Target, dienelactone hydrolase from the Bacillus cereus group (possibly one domain of it): MKKKLALVTVHEIYGVNDHMHQVTQHFTSSHIDVFCPNLLQSQHAFHYSDEEKAYHFFMNHIGFDNGKKQIEEFITHLSSSYTHIGLIGFSVGATISWLCSNNPKIDFIIGCYGSRIRDYIHIKPTCATLLIFPEKEASFQYPLSFNRCSNKKILY
Starting binder, a 67-residue minibinder: MDEFRLIIIDPKDKDKIIDARLSKDKENRKVKFTLNGKEVELTFDSDDEMENILSWAEKFIKAVTGV

A model of the two together, with the target as the first chain:
């Protein structure tokens, strides 16, 4: 039996590392296949101590548009046997997931701390979308109408 | 973390985007919204779970896909 969900994880500037392996193990189940395409291509993953090198490589040799293209190509090659295809992205991977959110093959995206999403806020998702930001990145405004901003305290 | 921000977008209700700031409270750990035109309620067992990004992702995935 083919699994119901293909969950494509989109890595940070560092590449496919221990963090992304832990994410994979967290979500893998009898119903979920988890994938993490290597967007750095032939470049080996960077250590966290190499943040500036990783950022420079990503911004100058990969880029958000190329990252989007790589993810969309990967999704196109996934088996049609999955009922759902979704993305969960982290940091630059969250921004890439956001850029993919109008692709009709994608059923949902989850973007975690994608600070550069603020540069692409006119994208109009066609899938269920969850974006999560730490307090420090909470200040930007989404330009689409927030006519019903829910300040619902989950604490009622 | 004292607070984090969530943005939830239901593509079937494009004019209604949830943009919420959430904080800890021991009394009530429920979040309600619509997703694909249907009402969804997420419930959390602890404040630690509510601060866990992967726990939010799990519950969101289940709400969308049933898994």
């Amino acid at each position: 039996m083919k699994k119901k969900l293909a969950l494509v994880t989109v890595h940070e500037i560092y590449g496919v590392n221990d963090h992304m392996h832990q994410v994979t193990q967290h979500f893998t189940s009898s119903h979920i296949d988890v994938f993490c395409p290597n967007l750095l291509q032939s470049q080996h993953a960077f250590h966290y101590s190499d943040e500036e090198k990783a950022y420079h490589f990503f911004m100058n040799h990969i880029g958000f548009d190329n990252g989007k293209k790589q993810i969309e190509e990967f999704i196109t090659h996934l088996s049609s046997s999955y009922t759902h295809i979704g993305l969960i992205g982290f940091s630059v991977g969250a921004t890439i997931s956001w850029l993919c959110s109008n692709n009709p093959k994608i059923d949902f995206i989850i973007g975690c701390y994608g600070s550069r999403i603020r540069d692409y806020i006119h994208i109009k998702p066609t899938c269920a979308t969850l974006l999560i930001f730490p307090e420090k990145e909470a200040s930007f405004q989404y330009p689409l109408s927030f006519n019903r901003c829910s300040n619902k305290k989950i604490l009622y | 973390m004292d607070e984090f921000r969530l943005i939830i977008i239901d593509p079937k209700d494009k004019d209604k985007i949830i943009d919420a700031r959430l904080s800890k409270d021991k009394e009530n750990r429920k979040v309600k919204f619509t997703l694909n035109g249907k009402e969804v309620e997420l419930t959390f067992d602890s404040d630690d779970e509510m601060e866990n990004i992967l726990s939010w992702a799990e519950k969101f995935i289940k709400a969308v896909t049933g898994v």

Every structure and every outcome described here is computed, and no binding has been measured. The modelled site on the target has two parts. One is an exposed strand, L130 to P134, with E135 just beyond it. The other is a mostly nonpolar surface built from H26 and F27 on a helix, F90, F108 and I110 on strands, and neighbors such as L5, L7 and I32. The binder meets the first with its own first strand, F4 to I9, whose backbone pairs with the target's at F133, L131 and T129. It covers the second with one face of its helix, including I53, L54, A57, F60, I61 and V64. At the edges, the binder's D2 and E3 sit close to the target's E135, a like charge, and its V67 reaches K4, L5, H31 and I32.

The first step makes two mutations together, E3L/N28K, and the calculation neither favors nor disfavors the pair. E3 pairs through its backbone with the target's E135 but also places a negative charge near it; L3 removes that charge and only grazes P134 and E135. N28 gives up a side-chain hydrogen bond to the backbone of Y156, and K28 finds no lasting partner. Loss of repulsion and loss of contacts may offset each other. The starting design remains the working design.

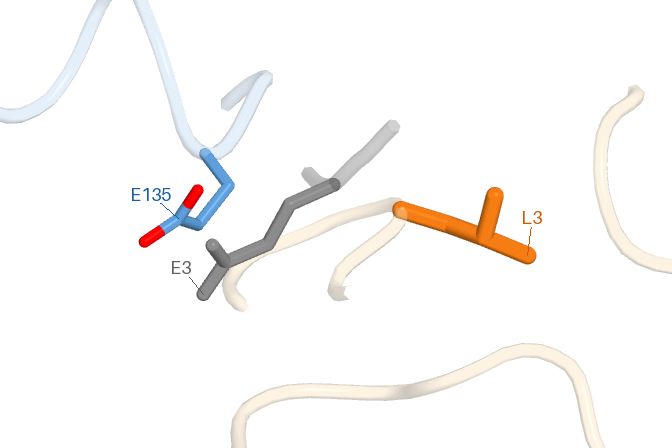
E3L beside the target's E135, with the old side chain in gray, the new one in orange and the target's residues in blue. These views use one predicted model apiece and draw its polar contacts as dashes; the discussion ignores those that don't recur across predictions.

The next step is L54Y, on the binder's helix, and it is strongly disfavored by the calculation. L54 sits against H26, F27 and F90 of the target. With tyrosine there, the model gives no pose reliable enough to read contacts from. A plausible reason is that tyrosine brings a polar hydroxyl to a largely nonpolar patch. The mutation is not kept.

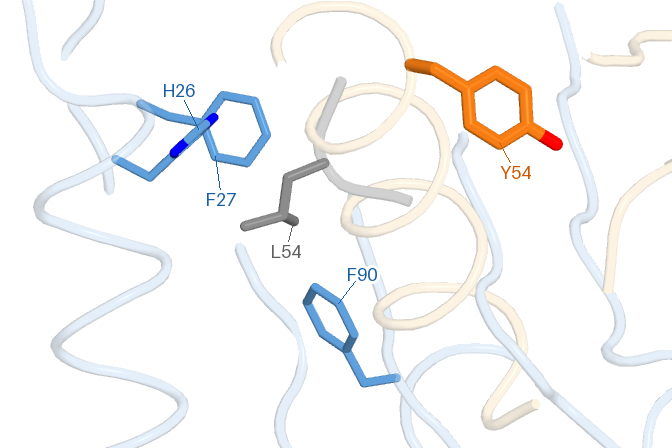
L54Y near H26, F27 and F90 of the target, with the variant laid onto the earlier design's pose.

D19E, on the binder's second strand, makes no real difference to the calculation. D19 rests against the target's F146, and the longer E19 only brushes it. Elsewhere, the binder's R21 gains a salt bridge with the target's E135, while I7, I9 and I53 each lose a packing contact. Charge is unchanged at position 19, which fits the flat result. The working design stays as it was.

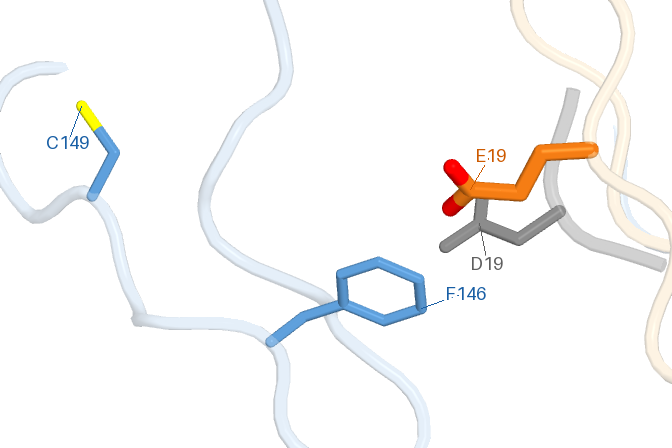
D19E, with F146 and C149 of the target.

At R21Q, also on the second strand, the calculation again shows no clear preference. The side chain of R21 hydrogen-bonds to the backbone of the target's A138; Q21 turns to E135 instead, packing on it and forming a hydrogen bond. One polar contact replaces another, which may be why little changes. The binder keeps R21.

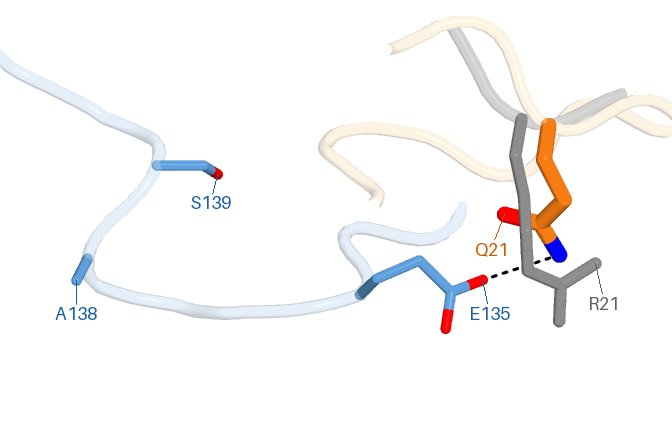
R21Q, with E135, A138 and S139 of the target.

L54F returns to the helix position facing H26, F27 and F90, and it is favored by the calculation. F54 keeps all three of L54's contacts and adds V23. The pose shifts a little, and a few contacts elsewhere are lost, among them I53 with C112 and A57 with I110. The likely benefit is a larger side chain that, unlike tyrosine, is wholly nonpolar. F54 is carried forward into a new working design.

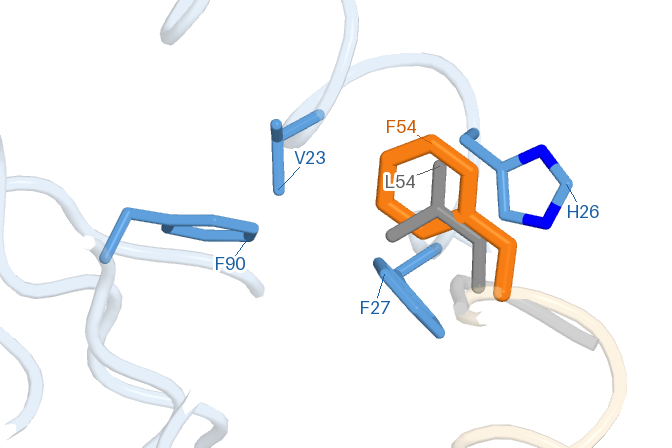
L54F, with V23, H26, F27 and F90 of the target.

E3T/V67I changes both ends of the binder at once, and the pair is favored by the calculation. T3 lacks the negative charge that E3 holds near the target's E135, but it barely touches that residue and loses the backbone pairing. I67, one carbon larger than V67, keeps L5 and I32, gives up H31 and gains K3 and K4. Added nonpolar bulk at position 67 may help, but the two mutations are never separated, so neither can claim the gain. Both join the working design.

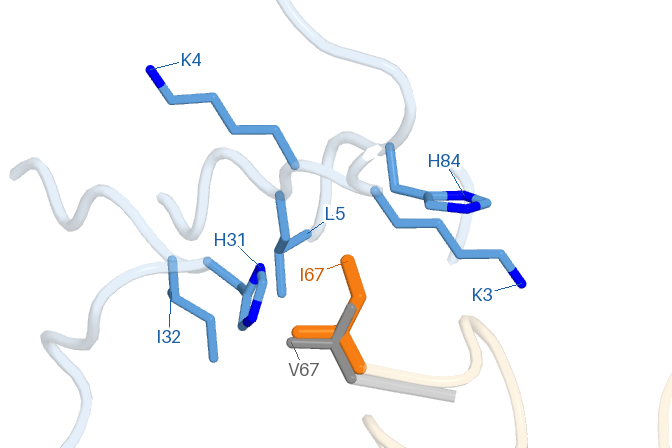
V67I, with K3, K4, L5, H31, I32 and H84 of the target.

I8V/F60Y trims a strand residue and adds a hydroxyl to a helix residue, and together they are disfavored by the calculation. I8 packs on the target's L130, which the smaller V8 only grazes. F60 lies among F108, I110, A128, T129 and L130; Y60 loses its packing on F108 and T129, though its side chain gains a hydrogen bond to the backbone of T129. Weaker nonpolar packing at both positions is a reasonable explanation, with the shares unknown. Neither mutation is kept.

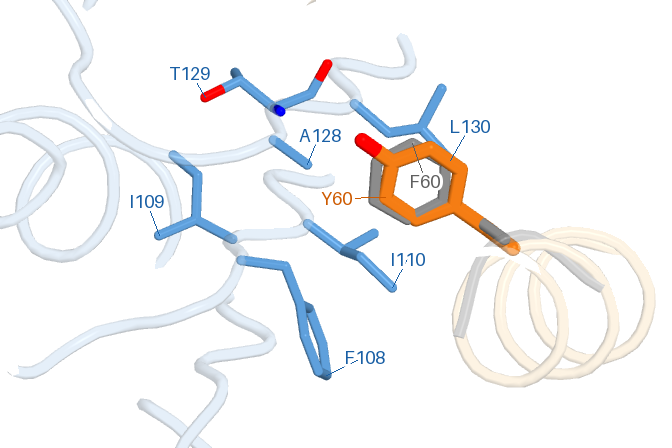
F60Y, with F108, I109, I110, A128, T129 and L130 of the target.

I53L/F54K, on adjacent helix positions, is strongly disfavored by the calculation. L53 keeps the contacts of I53 with the target's Y113 and I132. K54 keeps only H26, losing V23, F27 and F90. The contacts point toward position 54, where a charged side chain replaces an aromatic one on a nonpolar surface, but the pair was not split. I53 and F54 stay.

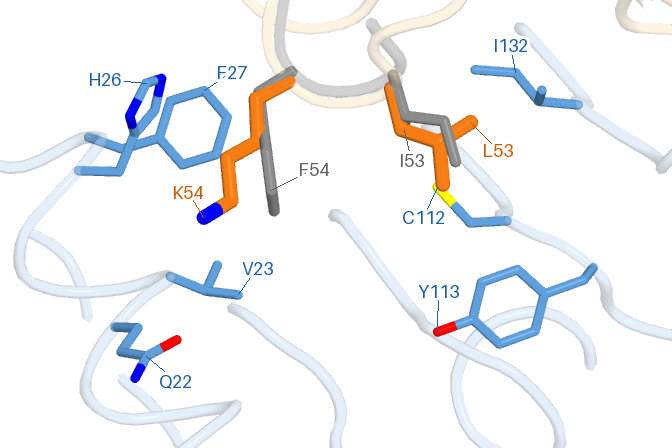
F54K and I53L, with Q22, V23, H26, F27, C112, Y113 and I132 of the target.

I17L, on the second strand, leaves the calculation essentially unmoved. I17 touches Y142 and L144 of the target, and L17 holds only Y142, while the binder's L35 picks up A128. The two side chains have the same size and the same nonpolar character, consistent with so small an effect. The working design is unchanged.

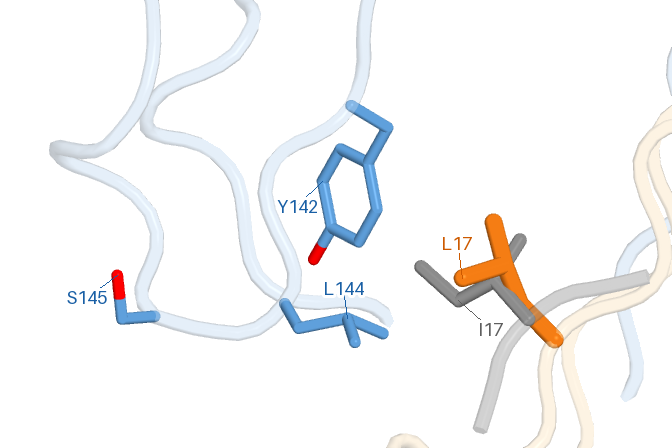
I17L, with Y142, L144 and S145 of the target.

F4D, on the strand that pairs with the target, is disfavored by the calculation. Both F4 and D4 pack on I132, and a few contacts even appear elsewhere, from A20, V31 and L35, so a tally of contacts does not explain the loss. Their nature may: aspartate sets a charge against a nonpolar isoleucine where phenylalanine offered a ring. F4 is retained.

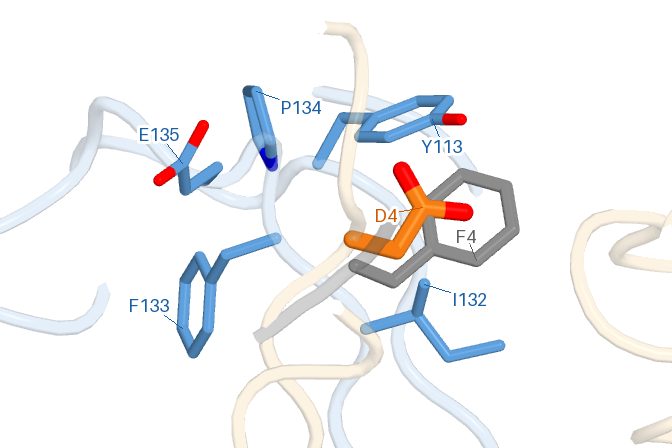
F4D, with Y113, I132, F133, P134 and E135 of the target.

P11G, in the loop after that strand, is strongly disfavored by the calculation. P11 packs on T126, C127 and A128 of the target; for the G11 variant, no dependable pose emerges. Glycine has no side chain to fill that contact and makes the loop more flexible, either of which could contribute. P11 remains.

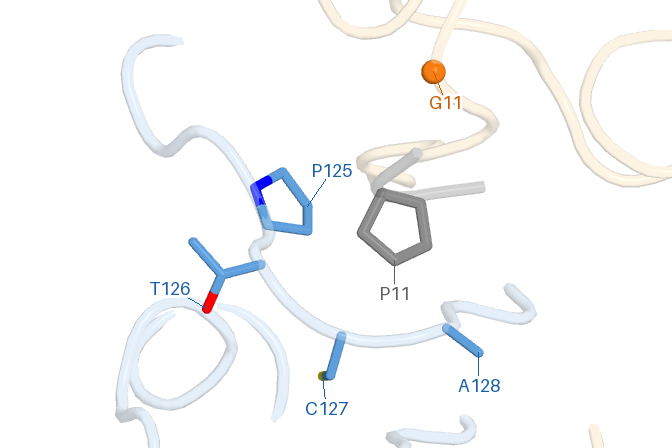
P11G, with P125, T126, C127 and A128 of the target, the variant laid onto the earlier design's pose.

G66W, near the end of the binder, is disfavored by the calculation. G66 only just reaches the target's K3, and W66, for all its size, settles against nothing. The pose moves: the side chain of R5 loses its hydrogen bonds to the backbones of E137 and F140, although T3, L6 and I53 gain contacts. The bulk of tryptophan may be what disturbs the fit. G66 is kept.

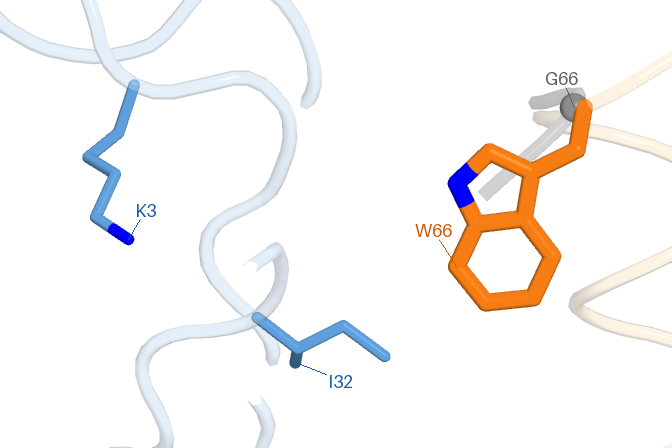
G66W, with K3 and I32 of the target.

R5E, on the pairing strand, is strongly disfavored by the calculation. R5 pairs through its backbone with F133, packs on it, and uses its side chain to hydrogen-bond to the backbones of E137 and F140. The E5 variant yields no pose worth interpreting. Reversing the charge near the target's E135 and E137 is a likely source of trouble. The mutation is dropped.

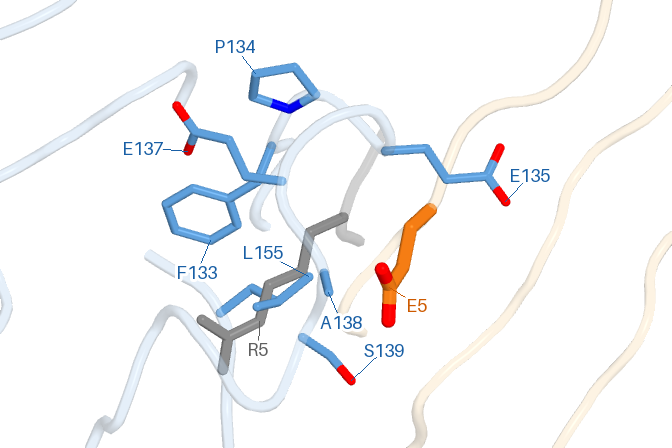
R5E, with F133, P134, E135, E137, A138, S139 and L155 of the target.

R5F, at the same position, is also strongly disfavored by the calculation. It removes the positive charge without adding a negative one, and again the model cannot place the binder with confidence. Phenylalanine could still pack, but its side chain cannot form the hydrogen bonds that R5 makes to the target's backbone. The working design keeps R5.

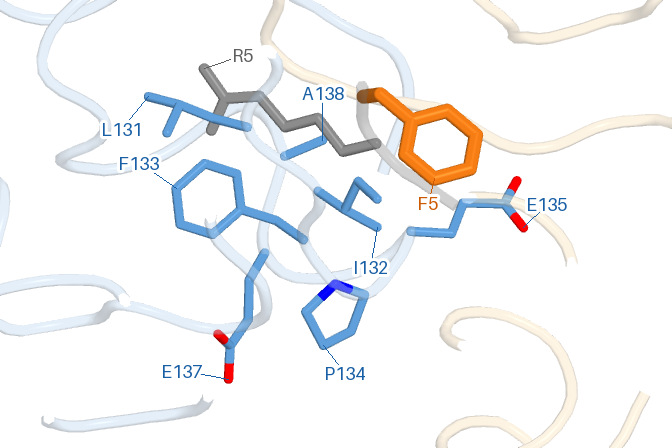
R5F, with L131, I132, F133, P134, E135, E137 and A138 of the target.

E49D, on the helix, is favored by the calculation. E49 has no lasting contact with the target, and D49 merely grazes F146. Around it, T3 regains backbone pairing with E135, R21 forms a salt bridge with the same residue and L6 reaches L130, while R5, I7 and P11 each lose a contact. These mixed changes do not clearly explain the gain. D49 enters the working design.

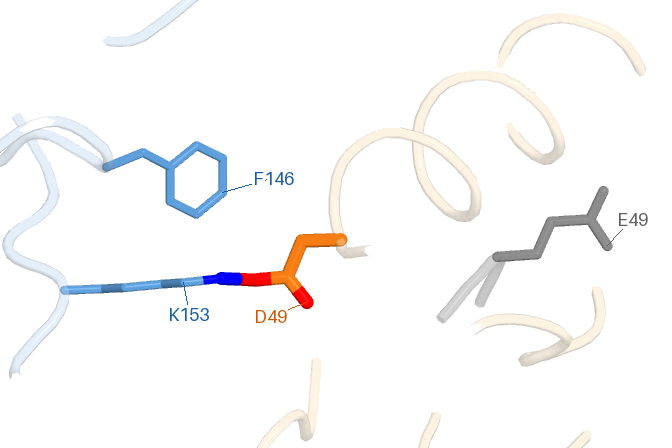
E49D, with F146 and K153 of the target, the old binder laid onto the new pose.

I61T, in the middle of the helix's contact face, is strongly disfavored by the calculation. I61 packs on L7, F27, F108 and I110 of the target; T61 holds only F108. The pose shifts, and F54 loses F27 while W56 loses I132, despite some new contacts from I7, I9 and P11. A smaller, more polar side chain probably suits this nonpolar pocket poorly. I61 stays.

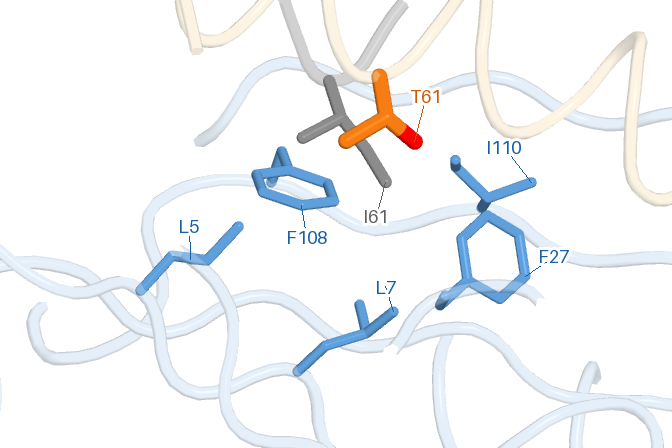
I61T, with L5, L7, F27, F108 and I110 of the target.

M50Y, earlier on the same helix, is strongly disfavored by the calculation. M50 packs on H19 and F146, whereas Y50 keeps no lasting contact with the target. L6 and W56 lose contacts too, though P11 and F54 each gain one. The rigid ring of tyrosine may not fit where flexible methionine does. M50 is kept.

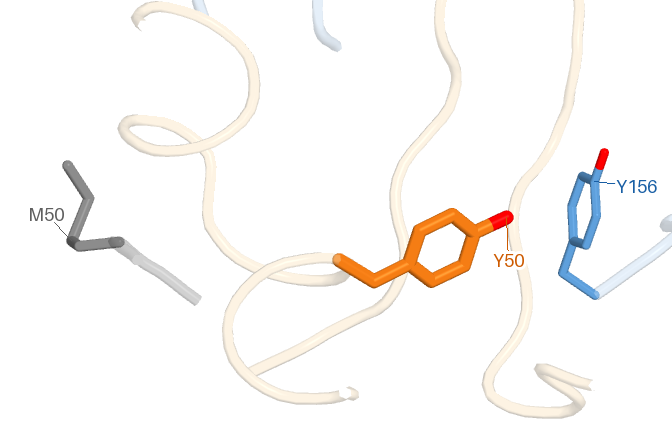
M50Y, with Y156 of the target, the old binder laid onto the new pose.

D49W puts a large aromatic side chain at position 49, and the calculation rates it about level with the working design. D49 just grazes F146, and W49 packs on Y113 instead. The new contact brings no predicted gain, and the contacts do not say why. D49 remains.

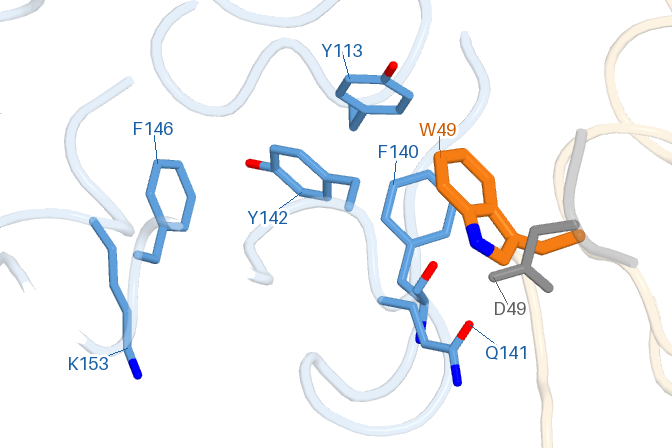
D49W, with Y113, F140, Q141, Y142, F146 and K153 of the target.

F4P/I9L alters two residues of the pairing strand, and the combination is strongly disfavored by the calculation. F4 packs on I132; I9 packs on W98 and T129 and pairs with T129 through its backbone. No trustworthy pose is found for the double variant. Proline is poorly suited to a paired strand, which makes F4P a natural suspect, but I9L was not tried alone. Both mutations are rejected.

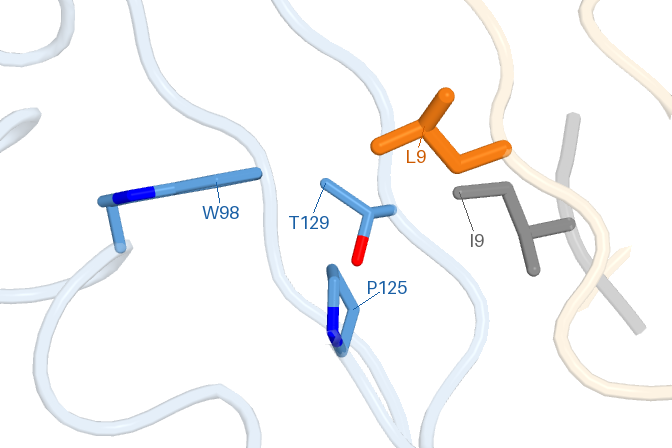
I9L, with W98, P125 and T129 of the target.

The best design overall is therefore the one reached with E49D. It differs from the start by L54F, E3T, V67I and E49D, and the calculation favors it strongly over the starting design, with a confident predicted interface.

Final binder: MDTFRLIIIDPKDKDKIIDARLSKDKENRKVKFTLNGKEVELTFDSDDDMENIFSWAEKFIKAVTGI

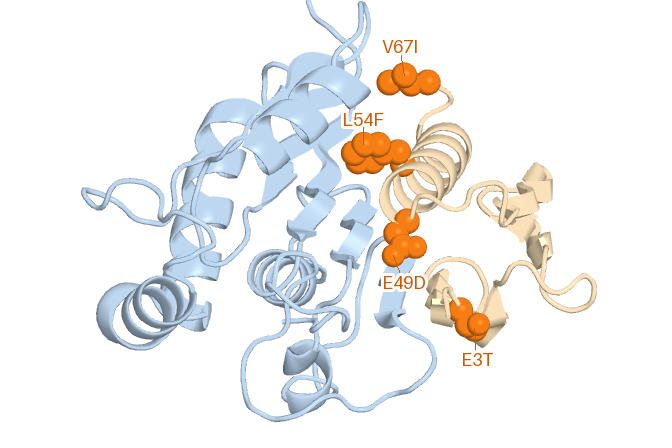
The whole final complex, with the target in pale blue, the binder in pale orange and the side chains that differ from the start as orange spheres.

What the predictions favor for this target is a binder that pairs with the strand from L130 to P134 while laying a nonpolar helix over F27, F108 and I110. On the helix, position 54 wants a side chain that is both large and nonpolar: phenylalanine improves on leucine, tyrosine fails, and lysine fails alongside I53L. Position 61 wants isoleucine rather than the smaller, polar threonine, and position 50 wants methionine rather than tyrosine. F60 is best left alone, though its tyrosine variant was tried only with I8V.

On the strand, position 5 wants arginine, since neither a negative nor an aromatic replacement is tolerated. Its side-chain hydrogen bonds are absent from the final pose, however, so their part in this is uncertain. Position 4 favors phenylalanine over aspartate, and proline there fails in company with I9L. In the following loop, P11 should stay.

At the edges, threonine at position 3 and isoleucine at position 67 are favored as a pair, with their separate worth unknown. Removing the charge at position 3 is no guarantee, because E3L with N28K brings no gain. Aspartate is favored over glutamate at position 49 for reasons the contacts leave open, and positions 17, 19 and 21 tolerate the similar residues tried. The things to avoid are polar or charged groups against the nonpolar surface, loss of bulk at I61, glycine at position 11 and a bulky tryptophan at position 66.